Engineer: The target is coenzyme PQQ synthesis protein D (PqqD) from Nocardia, possibly a single domain of it.

Target sequence: MTPKQLADISVALQPHAVCRRTTSGLTMLFDRAKGVMYELNESASAIVELLSTDPMPVGQIVDTLCAQFEAPSEEIAADVQVFVDDFLEAGMLKTS

Starting nanobody sequence: EVQLVESGGGLVQAGGSLRLSCVASGIIDKNSNMAWYRQPPGNERDWVATIKAIAKAYADSVKGRFTVSRDNAKNTLYLQMNSLEPEDTATYYCWDYANDIWGQGTLVTVSS

Predicted starting complex, target first:
Amino acid sequence: MTPKQLADISVALQPHAVCRRTTSGLTMLFDRAKGVMYELNESASAIVELLSTDPMPVGQIVDTLCAQFEAPSEEIAADVQVFVDDFLEAGMLKTS
Amino acid sequence: EVQLVESGGGLVQAGGSLRLSCVASGIIDKNSNMAWYRQPPGNERDWVATIKAIAKAYADSVKGRFTVSRDNAKNTLYLQMNSLEPEDTATYYCWDYANDIWGQGTLVTVSS
């Protein structure tokens, strides 16, 4: 699935996905249903922070991160795509 | 063709530390999911930790004590095990999700 195919799809955290931010600025994500703890990297932490309040279209997630991180937009889009694919499969995200 | 070889197991006293290595031969995608499992004597194989491109995942029983990492230049997956307990005694296996391939395992024995 390409970033363009995902751009208009909105995603949200599942209710059982609990997040906690560390003092280092990274996020731990807990799956209370399966008893799994995820230690997120910098880009995944930023995505979870954006999703913590409301669902967001994937394209908007990419655009928002591009404004914040000053990284090449293609790298940011790839990171968002990996995040969305992984955590939809893991049951931590839903489409809305 | 990919093969996985674990090493670094041994006998250690409770409270001690070990670092396991899993060296991959062949082509490994730097973004592939790889995992550590363990099989205690007489029991089934249990999931321990997974490393992904964007996250590391840990079972509750090892969080805070074990750290998974990888060195893509060396095609090596690591498991740093701290504060070891006798209940951590097991044969530890690495697993590559993409190829569904297991290593042969390395034995860790934690004595009290």
């Amino acid at each position: 699935m390409t970033p363009k195919q995902l751009a208009d799809i909105s995603v949200a955290l599942q209710p059982h996905a609990v997040c906690r931010r560390t003092t280092s600025g990274l996020t731990m994500l807990f799956d209370r249903a399966k008893g799994v703890m995820y230690e997120l990297n910098e880009s995944a932490s930023a995505i979870v922070e954006l999703l913590s309040t409301d669902p967001m279209p994937v394209g908007q997630i990419v655009d928002t991160l591009c404004a914040q991180f000053e990284a090449p937009s293609e790298e940011i889009a790839a990171d968002v795509q990996v995040f969305v694919d992984d955590f939809l499969e893991a049951g931590m995200l839903k489409t809305s | 063709e990919v093969q996985l070889v674990e090493s670094g197991g041994g006998l250690v006293q409770a409270g001690g530390s070990l670092r396991l290595s899993c060296v991959a031969s062949g082509i490994i995608d730097k973004n592939s999911n790889m995992a550590w499992y363990r099989q205690p004597p007489g029991n089934e194989r249990d999931w321990v930790a997974t490393i992904k491109a964007i996250a590391k995942a840990y079972a509750d029983s090892v969080k805070g004590r074990f750290t998974v990492s990888r060195d893509n230049a060396k095609n090596t997956l690591y498991l740093q095990m701290n504060s070891l307990e006798p209940e951590d005694t097991a044969t530890y296996y690495c697993w590559d999700y993409a190829n569904d391939i297991w290593g042969q395992g390395t034995l860790v024995t934690v004595s009290s």

Analyst: The structures are predicted, and every verdict on binding is computed from their interfaces rather than measured.

Engineer: Numbering sequentially along each chain, what happens with Lys56 to Arg and Tyr97 to Trp in the nanobody?

Analyst: Lys56, in CDR2, forms a backbone hydrogen bond with target Glu39, while Tyr97, in CDR3, only grazes target Glu89. Predicted binding is weaker, and the mutant has no reliable placement on the target. Both side chains grow, but either could be responsible. The starting design remains the parent sequence.

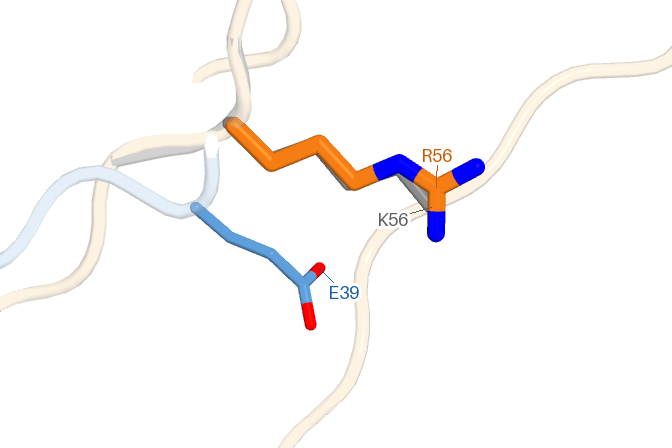
Lys56 to Arg beside target Glu39, with the old side chain gray, the new one orange and target residues blue. Here and below, any dashes link polar atoms that lie close in one sampled model; the text goes by what most predictions agree on, which may be fewer bonds.

Engineer: What about Lys52 to Met with Ile54 to Gln, both in CDR2?

Analyst: Lys52 just brushes target Asp86. Ile54 pairs its backbone with target Asn41 and rests against Asn41, Ala44, Val82 and Phe87. The modelled interaction gets much stronger, and this becomes the parent sequence. Met52 nestles against the target's Tyr38, Asp86 and Phe87, while Gln54 keeps the Asn41 contacts and hydrogen-bonds to the backbone of target Asp79. Binder Ala55 also gains target Phe87, and binder Tyr58 gains target Glu39. A flexible, uncharged methionine plausibly suits that aromatic patch, and an amide offers hydrogen bonds that isoleucine cannot, though the credit can't be divided.

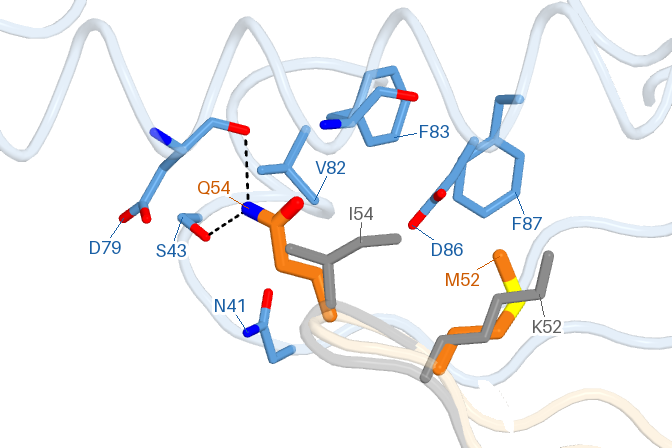
Lys52 to Met and Ile54 to Gln, with target Asn41, Asp79, Asp86 and Phe87.

Engineer: Suppose we combine Gln54 to Arg, Ala55 to Phe and Tyr58 to Phe.

Analyst: In this CDR2 stretch, Gln54 bonds to target Asn41 and Asp79, and Ala55 sits against target Leu40 and Phe87. Tyr58 pairs backbones with target Met37 and leans on Met37 and Glu39. The combination is predicted to be severely damaging and yields no dependable complex. A ring may not fit where alanine sits, but three simultaneous substitutions obscure the cause.

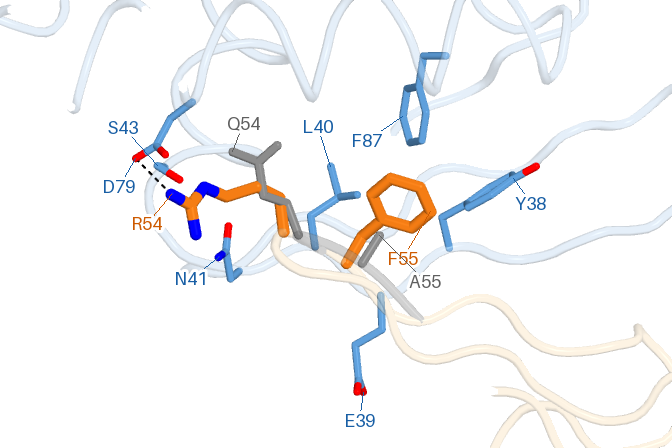
Gln54 to Arg and Ala55 to Phe, near target Leu40, Asn41, Asp79 and Phe87.

Engineer: And Ala55 to Leu with Ala59 to Arg?

Analyst: Ala55 touches target Leu40 and Phe87, whereas Ala59, further along CDR2, scarcely reaches target Gly35. Predicted binding is far weaker, with no trustworthy binding arrangement. Crowding at 55 would explain both this mutant and the previous one, although Arg59 may contribute.

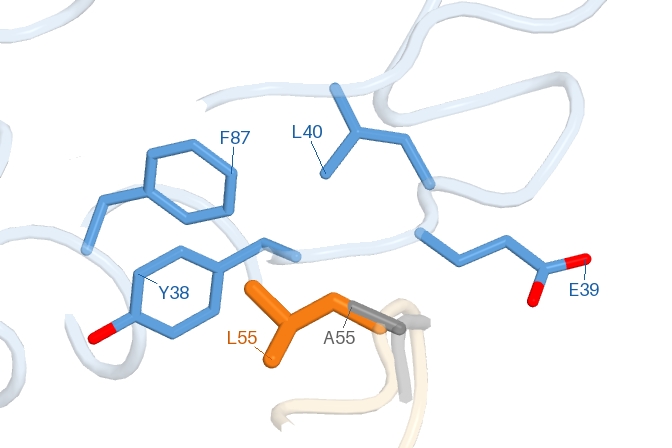
Ala55 to Leu beside target Leu40 and Phe87.

Engineer: How does Met52 to Lys with Gln54 to Ala fare?

Analyst: Met52 contacts the target's Tyr38, Asp86 and Phe87, and Gln54 links to its Asn41 and Asp79. The modelled interaction gets much weaker, and the nanobody's position becomes uncertain. The mutant probably suffers from putting a charge back by the aromatic patch while stripping most of the side chain from 54.

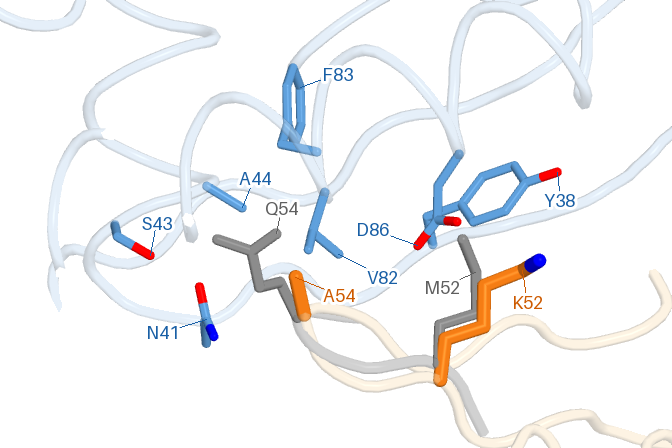
Met52 to Lys and Gln54 to Ala, with target Tyr38, Asn41 and Asp86.

Engineer: Take Gln54 to Asn together with Lys56 to Thr.

Analyst: Gln54 reaches the backbone of target Asp79 as well as Asn41, and Lys56 pairs backbones with target Glu39. This pair is predicted to be damaging, so the parent sequence stays. Thr56 preserves the backbone bond. Asn54 adds a hydrogen bond to Asn41 but loses Asp79, suggesting that an amide one carbon shorter cannot span the gap.

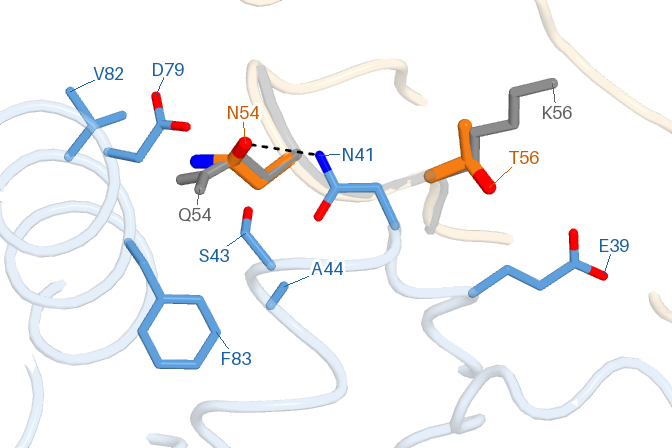
Gln54 to Asn and Lys56 to Thr, with target Glu39, Asn41 and Asp79.

Engineer: What comes of Ser32 to Gly, Lys56 to Thr and Tyr97 to Lys?

Analyst: Neither Ser32, in CDR1, nor Tyr97 holds a steady target contact in this parent sequence, and Lys56 has its backbone bond to target Glu39. Predicted binding is stronger, and all three substitutions carry forward. Lys97 forms a salt bridge with target Glu89, while Gly32 makes no lasting contact and Thr56 keeps the backbone bond. The new charge pair is the likeliest explanation, though it isn't isolated.

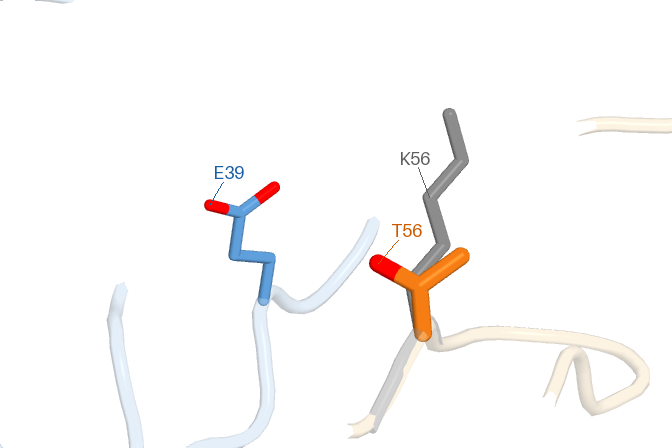
Lys56 to Thr beside target Glu39.

Engineer: Consider Ala57 to Leu with Lys97 to Tyr.

Analyst: Ala57, in CDR2, lies against target Tyr38, and Lys97 pairs with target Glu89. The modelled interaction gets weaker. Leu57 touches target Val36 as well as Tyr38, and binder Ala55 picks up Tyr38. However, the binder's framework Trp47 loses Val36, and its Tyr58 loses both the backbone bond and the packing with target Met37. Leucine may be prying the neighboring contacts apart, while Tyr97 offers Glu89 only a neutral hydrogen bond.

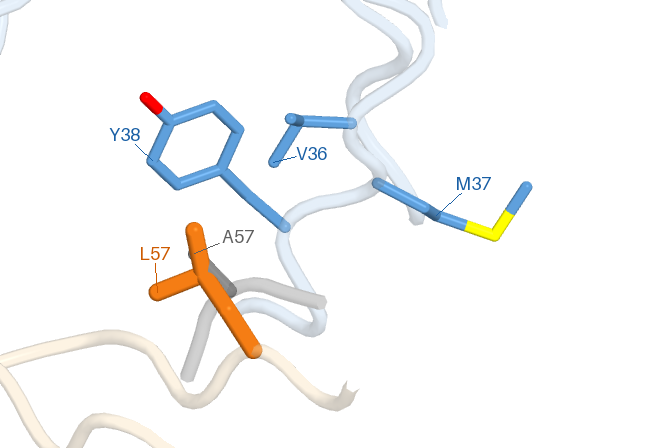
Ala57 to Leu among target Val36, Met37 and Tyr38.

Engineer: How about Ala59 to Ser and Lys97 to Arg?

Analyst: Ala59 skims target Gly35, and Lys97 bridges to target Glu89. These substitutions are predicted to be tolerated, leaving things about level, and the parent sequence is retained. Ser59 remains marginal and Arg97 keeps the salt bridge, so either positive side chain seems to serve.

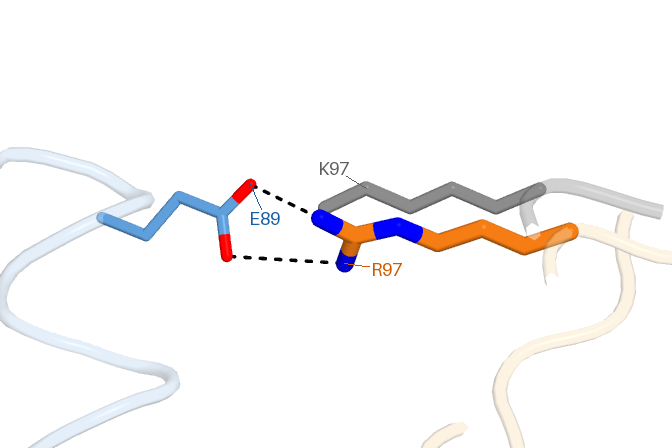
Lys97 to Arg beside target Glu89.

Engineer: What if we make Gln54 to Ile and Lys97 to Tyr?

Analyst: In the current parent sequence, Gln54 hydrogen-bonds to target Ser43 and to the backbones of target Asn41, Asp79 and Phe83, and it also rests on Asn41 and Phe83. Lys97 pairs with target Glu89. Predicted binding is much weaker, and no convincing complex emerges. Isoleucine has no side-chain hydrogen bonds to offer and tyrosine has no positive charge, so both losses may count.

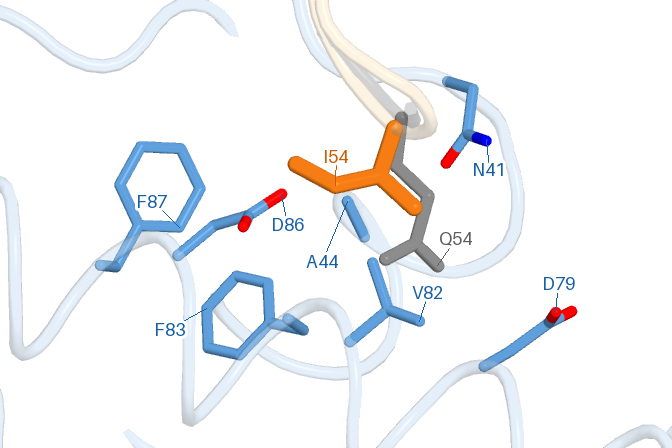
Gln54 to Ile, with target Asn41, Asp79 and Phe83.

Engineer: Now Ala53 to His, Thr56 to Gln and Ala57 to Leu, all in CDR2?

Analyst: Ala53 lightly touches the target's Asn41, Val82 and Asp86, Thr56 pairs backbones with its Glu39, and Ala57 meets its Tyr38. The mutant is predicted to be damaging to the interaction. His53 bonds to target Asp79 and contacts Val82, but binder Gln54 loses its Asp79 bond and its packing against Phe83. Gln56 keeps the backbone pairing. Leu57 again reaches target Val36 as binder Trp47 loses it. The larger side chains appear to gain contacts at their neighbors' expense.

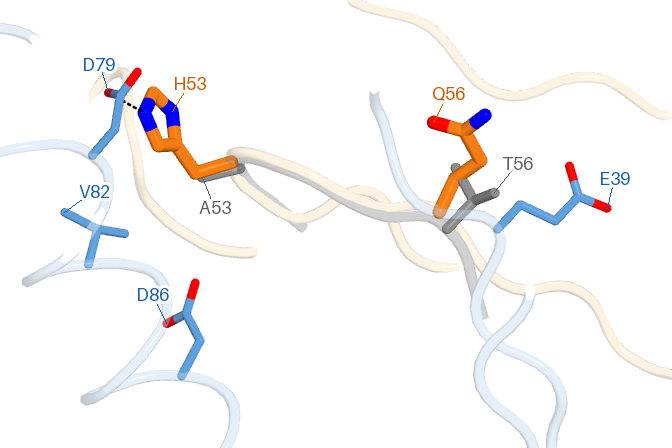
Ala53 to His and Thr56 to Gln, with target Glu39, Asp79, Val82 and Asp86.

Engineer: What do Asn33 to Gln and Thr56 to Lys do?

Analyst: Asn33, in CDR1, has no consistent target partner, and Thr56 bonds through its backbone to target Glu39. The pair is predicted to be advantageous and becomes the new parent sequence. Gln33 hydrogen-bonds to target Asp86, presumably thanks to its extra length. Lys56 makes the same backbone bond as threonine. Its charge might suit Glu39, but no salt bridge appears.

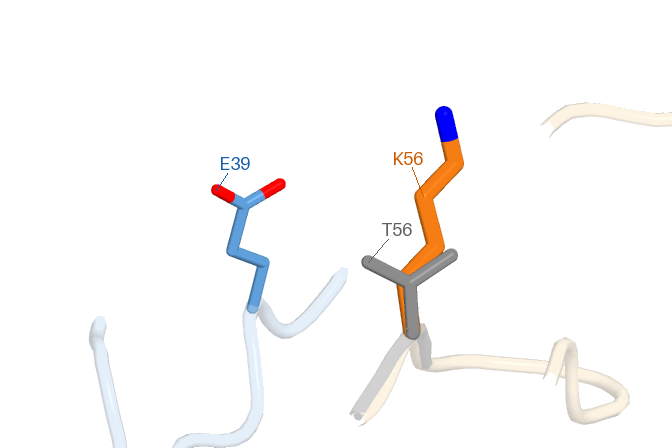
Thr56 to Lys beside target Glu39.

Engineer: And Tyr58 to Asp with Lys97 to Asn?

Analyst: Tyr58 pairs backbones with target Met37 and covers Met37 and Glu39, while Lys97 bridges to target Glu89. The modelled interaction gets far weaker. Asp58 and Asn97 hardly reach Met37 and Glu89, respectively. In the binder's framework, Asp60 lets go of target Gly35 and Lys63 of Met37, although binder Lys56 now leans on Glu39. Swapping a ring for a negative charge near Glu39 may loosen this end of the interface, on top of the lost salt bridge.

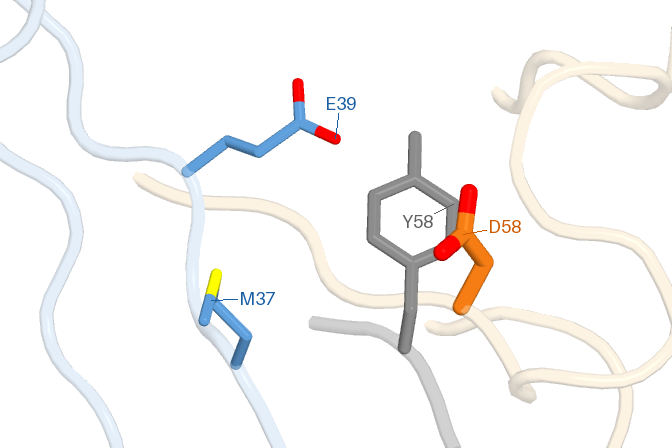
Tyr58 to Asp beside target Met37 and Glu39.

Engineer: Where does Ala55 to Asn with Ala57 to Lys lead?

Analyst: Ala55 fits against target Leu40 and Phe87, and Ala57 against target Tyr38. Predicted binding is much weaker, with no credible docked structure. Both substitutions put larger, polar groups against mostly nonpolar surface, so crowding and the cost of shedding water are plausible causes.

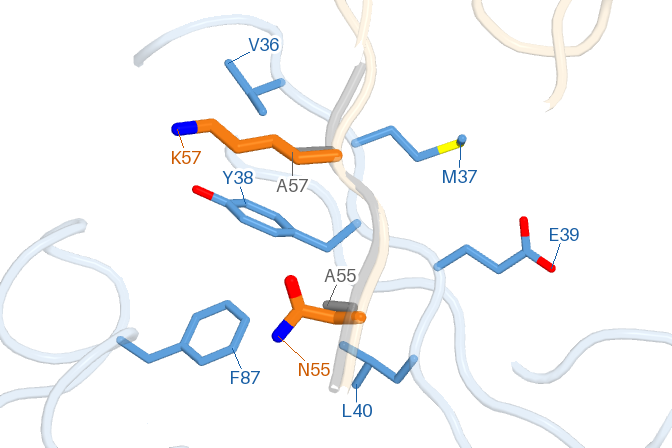
Ala55 to Asn and Ala57 to Lys, facing target Tyr38, Leu40 and Phe87.

Engineer: What is the effect of Gln54 to Arg with Tyr58 to Lys?

Analyst: Gln54 bonds with the target's Asn41, Ser43, Asp79 and Phe83, and Tyr58 lies over its Met37 and Glu39. Together the substitutions are predicted to be strongly damaging. Yet both backbone pairings survive, Arg54 forms a salt bridge with Asp79, and Lys58 forms one with Glu39. These charge pairs apparently fail to replace glutamine's hydrogen bonds and tyrosine's broad surface.

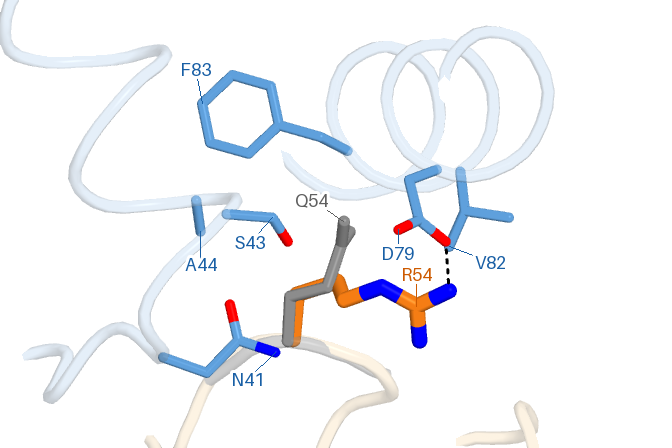
Gln54 to Arg, with target Asn41, Ser43, Asp79 and Phe83.

Engineer: And Gln54 to Arg alongside Tyr58 to Ile?

Analyst: Gln54 starts with the same hydrogen-bond network, and Tyr58 with the same hold on target Met37 and Glu39. Again the modelled interaction gets much weaker. Arg54 bridges to target Asp79 but gives up Ser43 and Phe83. Ile58 keeps Met37 without reaching Glu39, and binder Asp60 no longer rests on target Gly35. Arginine is a common suspect, but each mutant carrying it also replaces Tyr58.

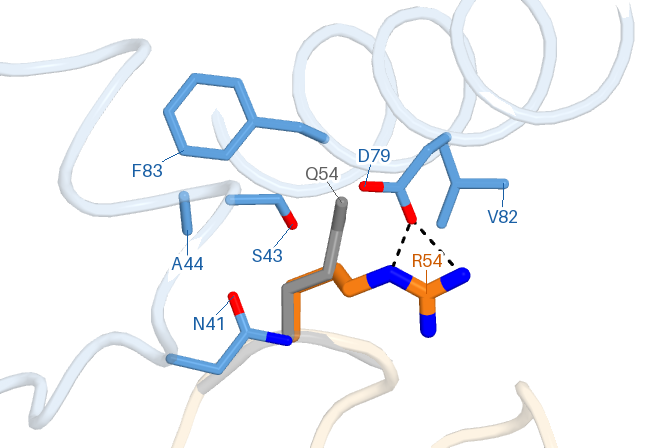
Gln54 to Arg near target Asn41, Ser43, Ala44 and Asp79.

Engineer: How does Met52 to Ser with Gln54 to Tyr turn out?

Analyst: Met52 lies against the target's Tyr38, Asp86 and Phe87, while Gln54 ties its Asn41 and Ser43 to Asp79 and Phe83. Predicted binding is far weaker. Ser52 has no stable contact. Tyr54 keeps the Asn41 backbone bond, spreads over target Val82, Phe83, Asp86 and Phe87, and hydrogen-bonds to Asp86. Binder Ala53 gains a bond to Asn41, but binder Ala55 loses Phe87 and the Lys97 salt bridge disappears. The ring seems to take over some of methionine's surface while unsettling contacts elsewhere.

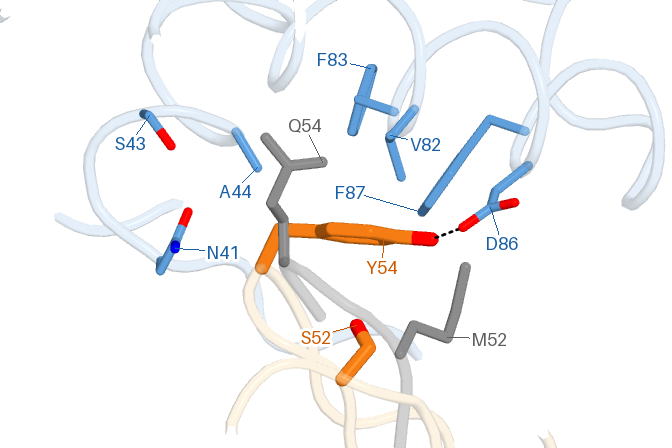
Met52 to Ser and Gln54 to Tyr, with target Asn41, Phe83, Asp86 and Phe87.

Engineer: Which design comes out best overall?

Analyst: The one carrying Ser32 to Gly, Asn33 to Gln, Lys52 to Met, Ile54 to Gln and Tyr97 to Lys, with Lys56 restored. Its predicted binding is far stronger than the starting design's, and its interface is modelled with confidence.

Final sequence: EVQLVESGGGLVQAGGSLRLSCVASGIIDKNGQMAWYRQPPGNERDWVATIMAQAKAYADSVKGRFTVSRDNAKNTLYLQMNSLEPEDTATYYCWDKANDIWGQGTLVTVSS

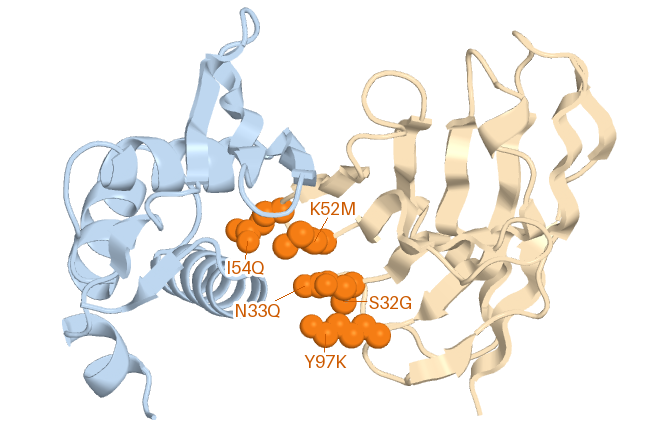
The whole final complex, with the target pale blue, the binder pale orange and side chains that differ from the start as orange spheres.

Engineer: So what does this target want from a binder?

Analyst: The predictions favor a CDR2 laid along the target's strand, with binder positions 54, 56 and 58 pairing backbones with target Asn41, Glu39 and Met37. Position 54 does best with glutamine, a neutral amide long enough to reach the helices at target Ser43, Asp79 and Phe83. Methionine at 52 suits the target's Tyr38 and Phe87. Small alanines are favored at 55 and 57, and tyrosine at 58, while the backbone bond at 56 survives with several side chains.

Around that core, the predictions favor Gln33 reaching target Asp86, and lysine or arginine at 97 facing target Glu89. Framework Trp47, Asp60 and Lys63 support the interface at target Val36, Gly35 and Met37.

The substitutions were made in combination, so these preferences are inferences. The predictions argue against bulk at 55 or 57, replacing Met52, Gln54 or Tyr58, removing the positive charge at 97, and adding salt bridges or packing that displace the contacts already there.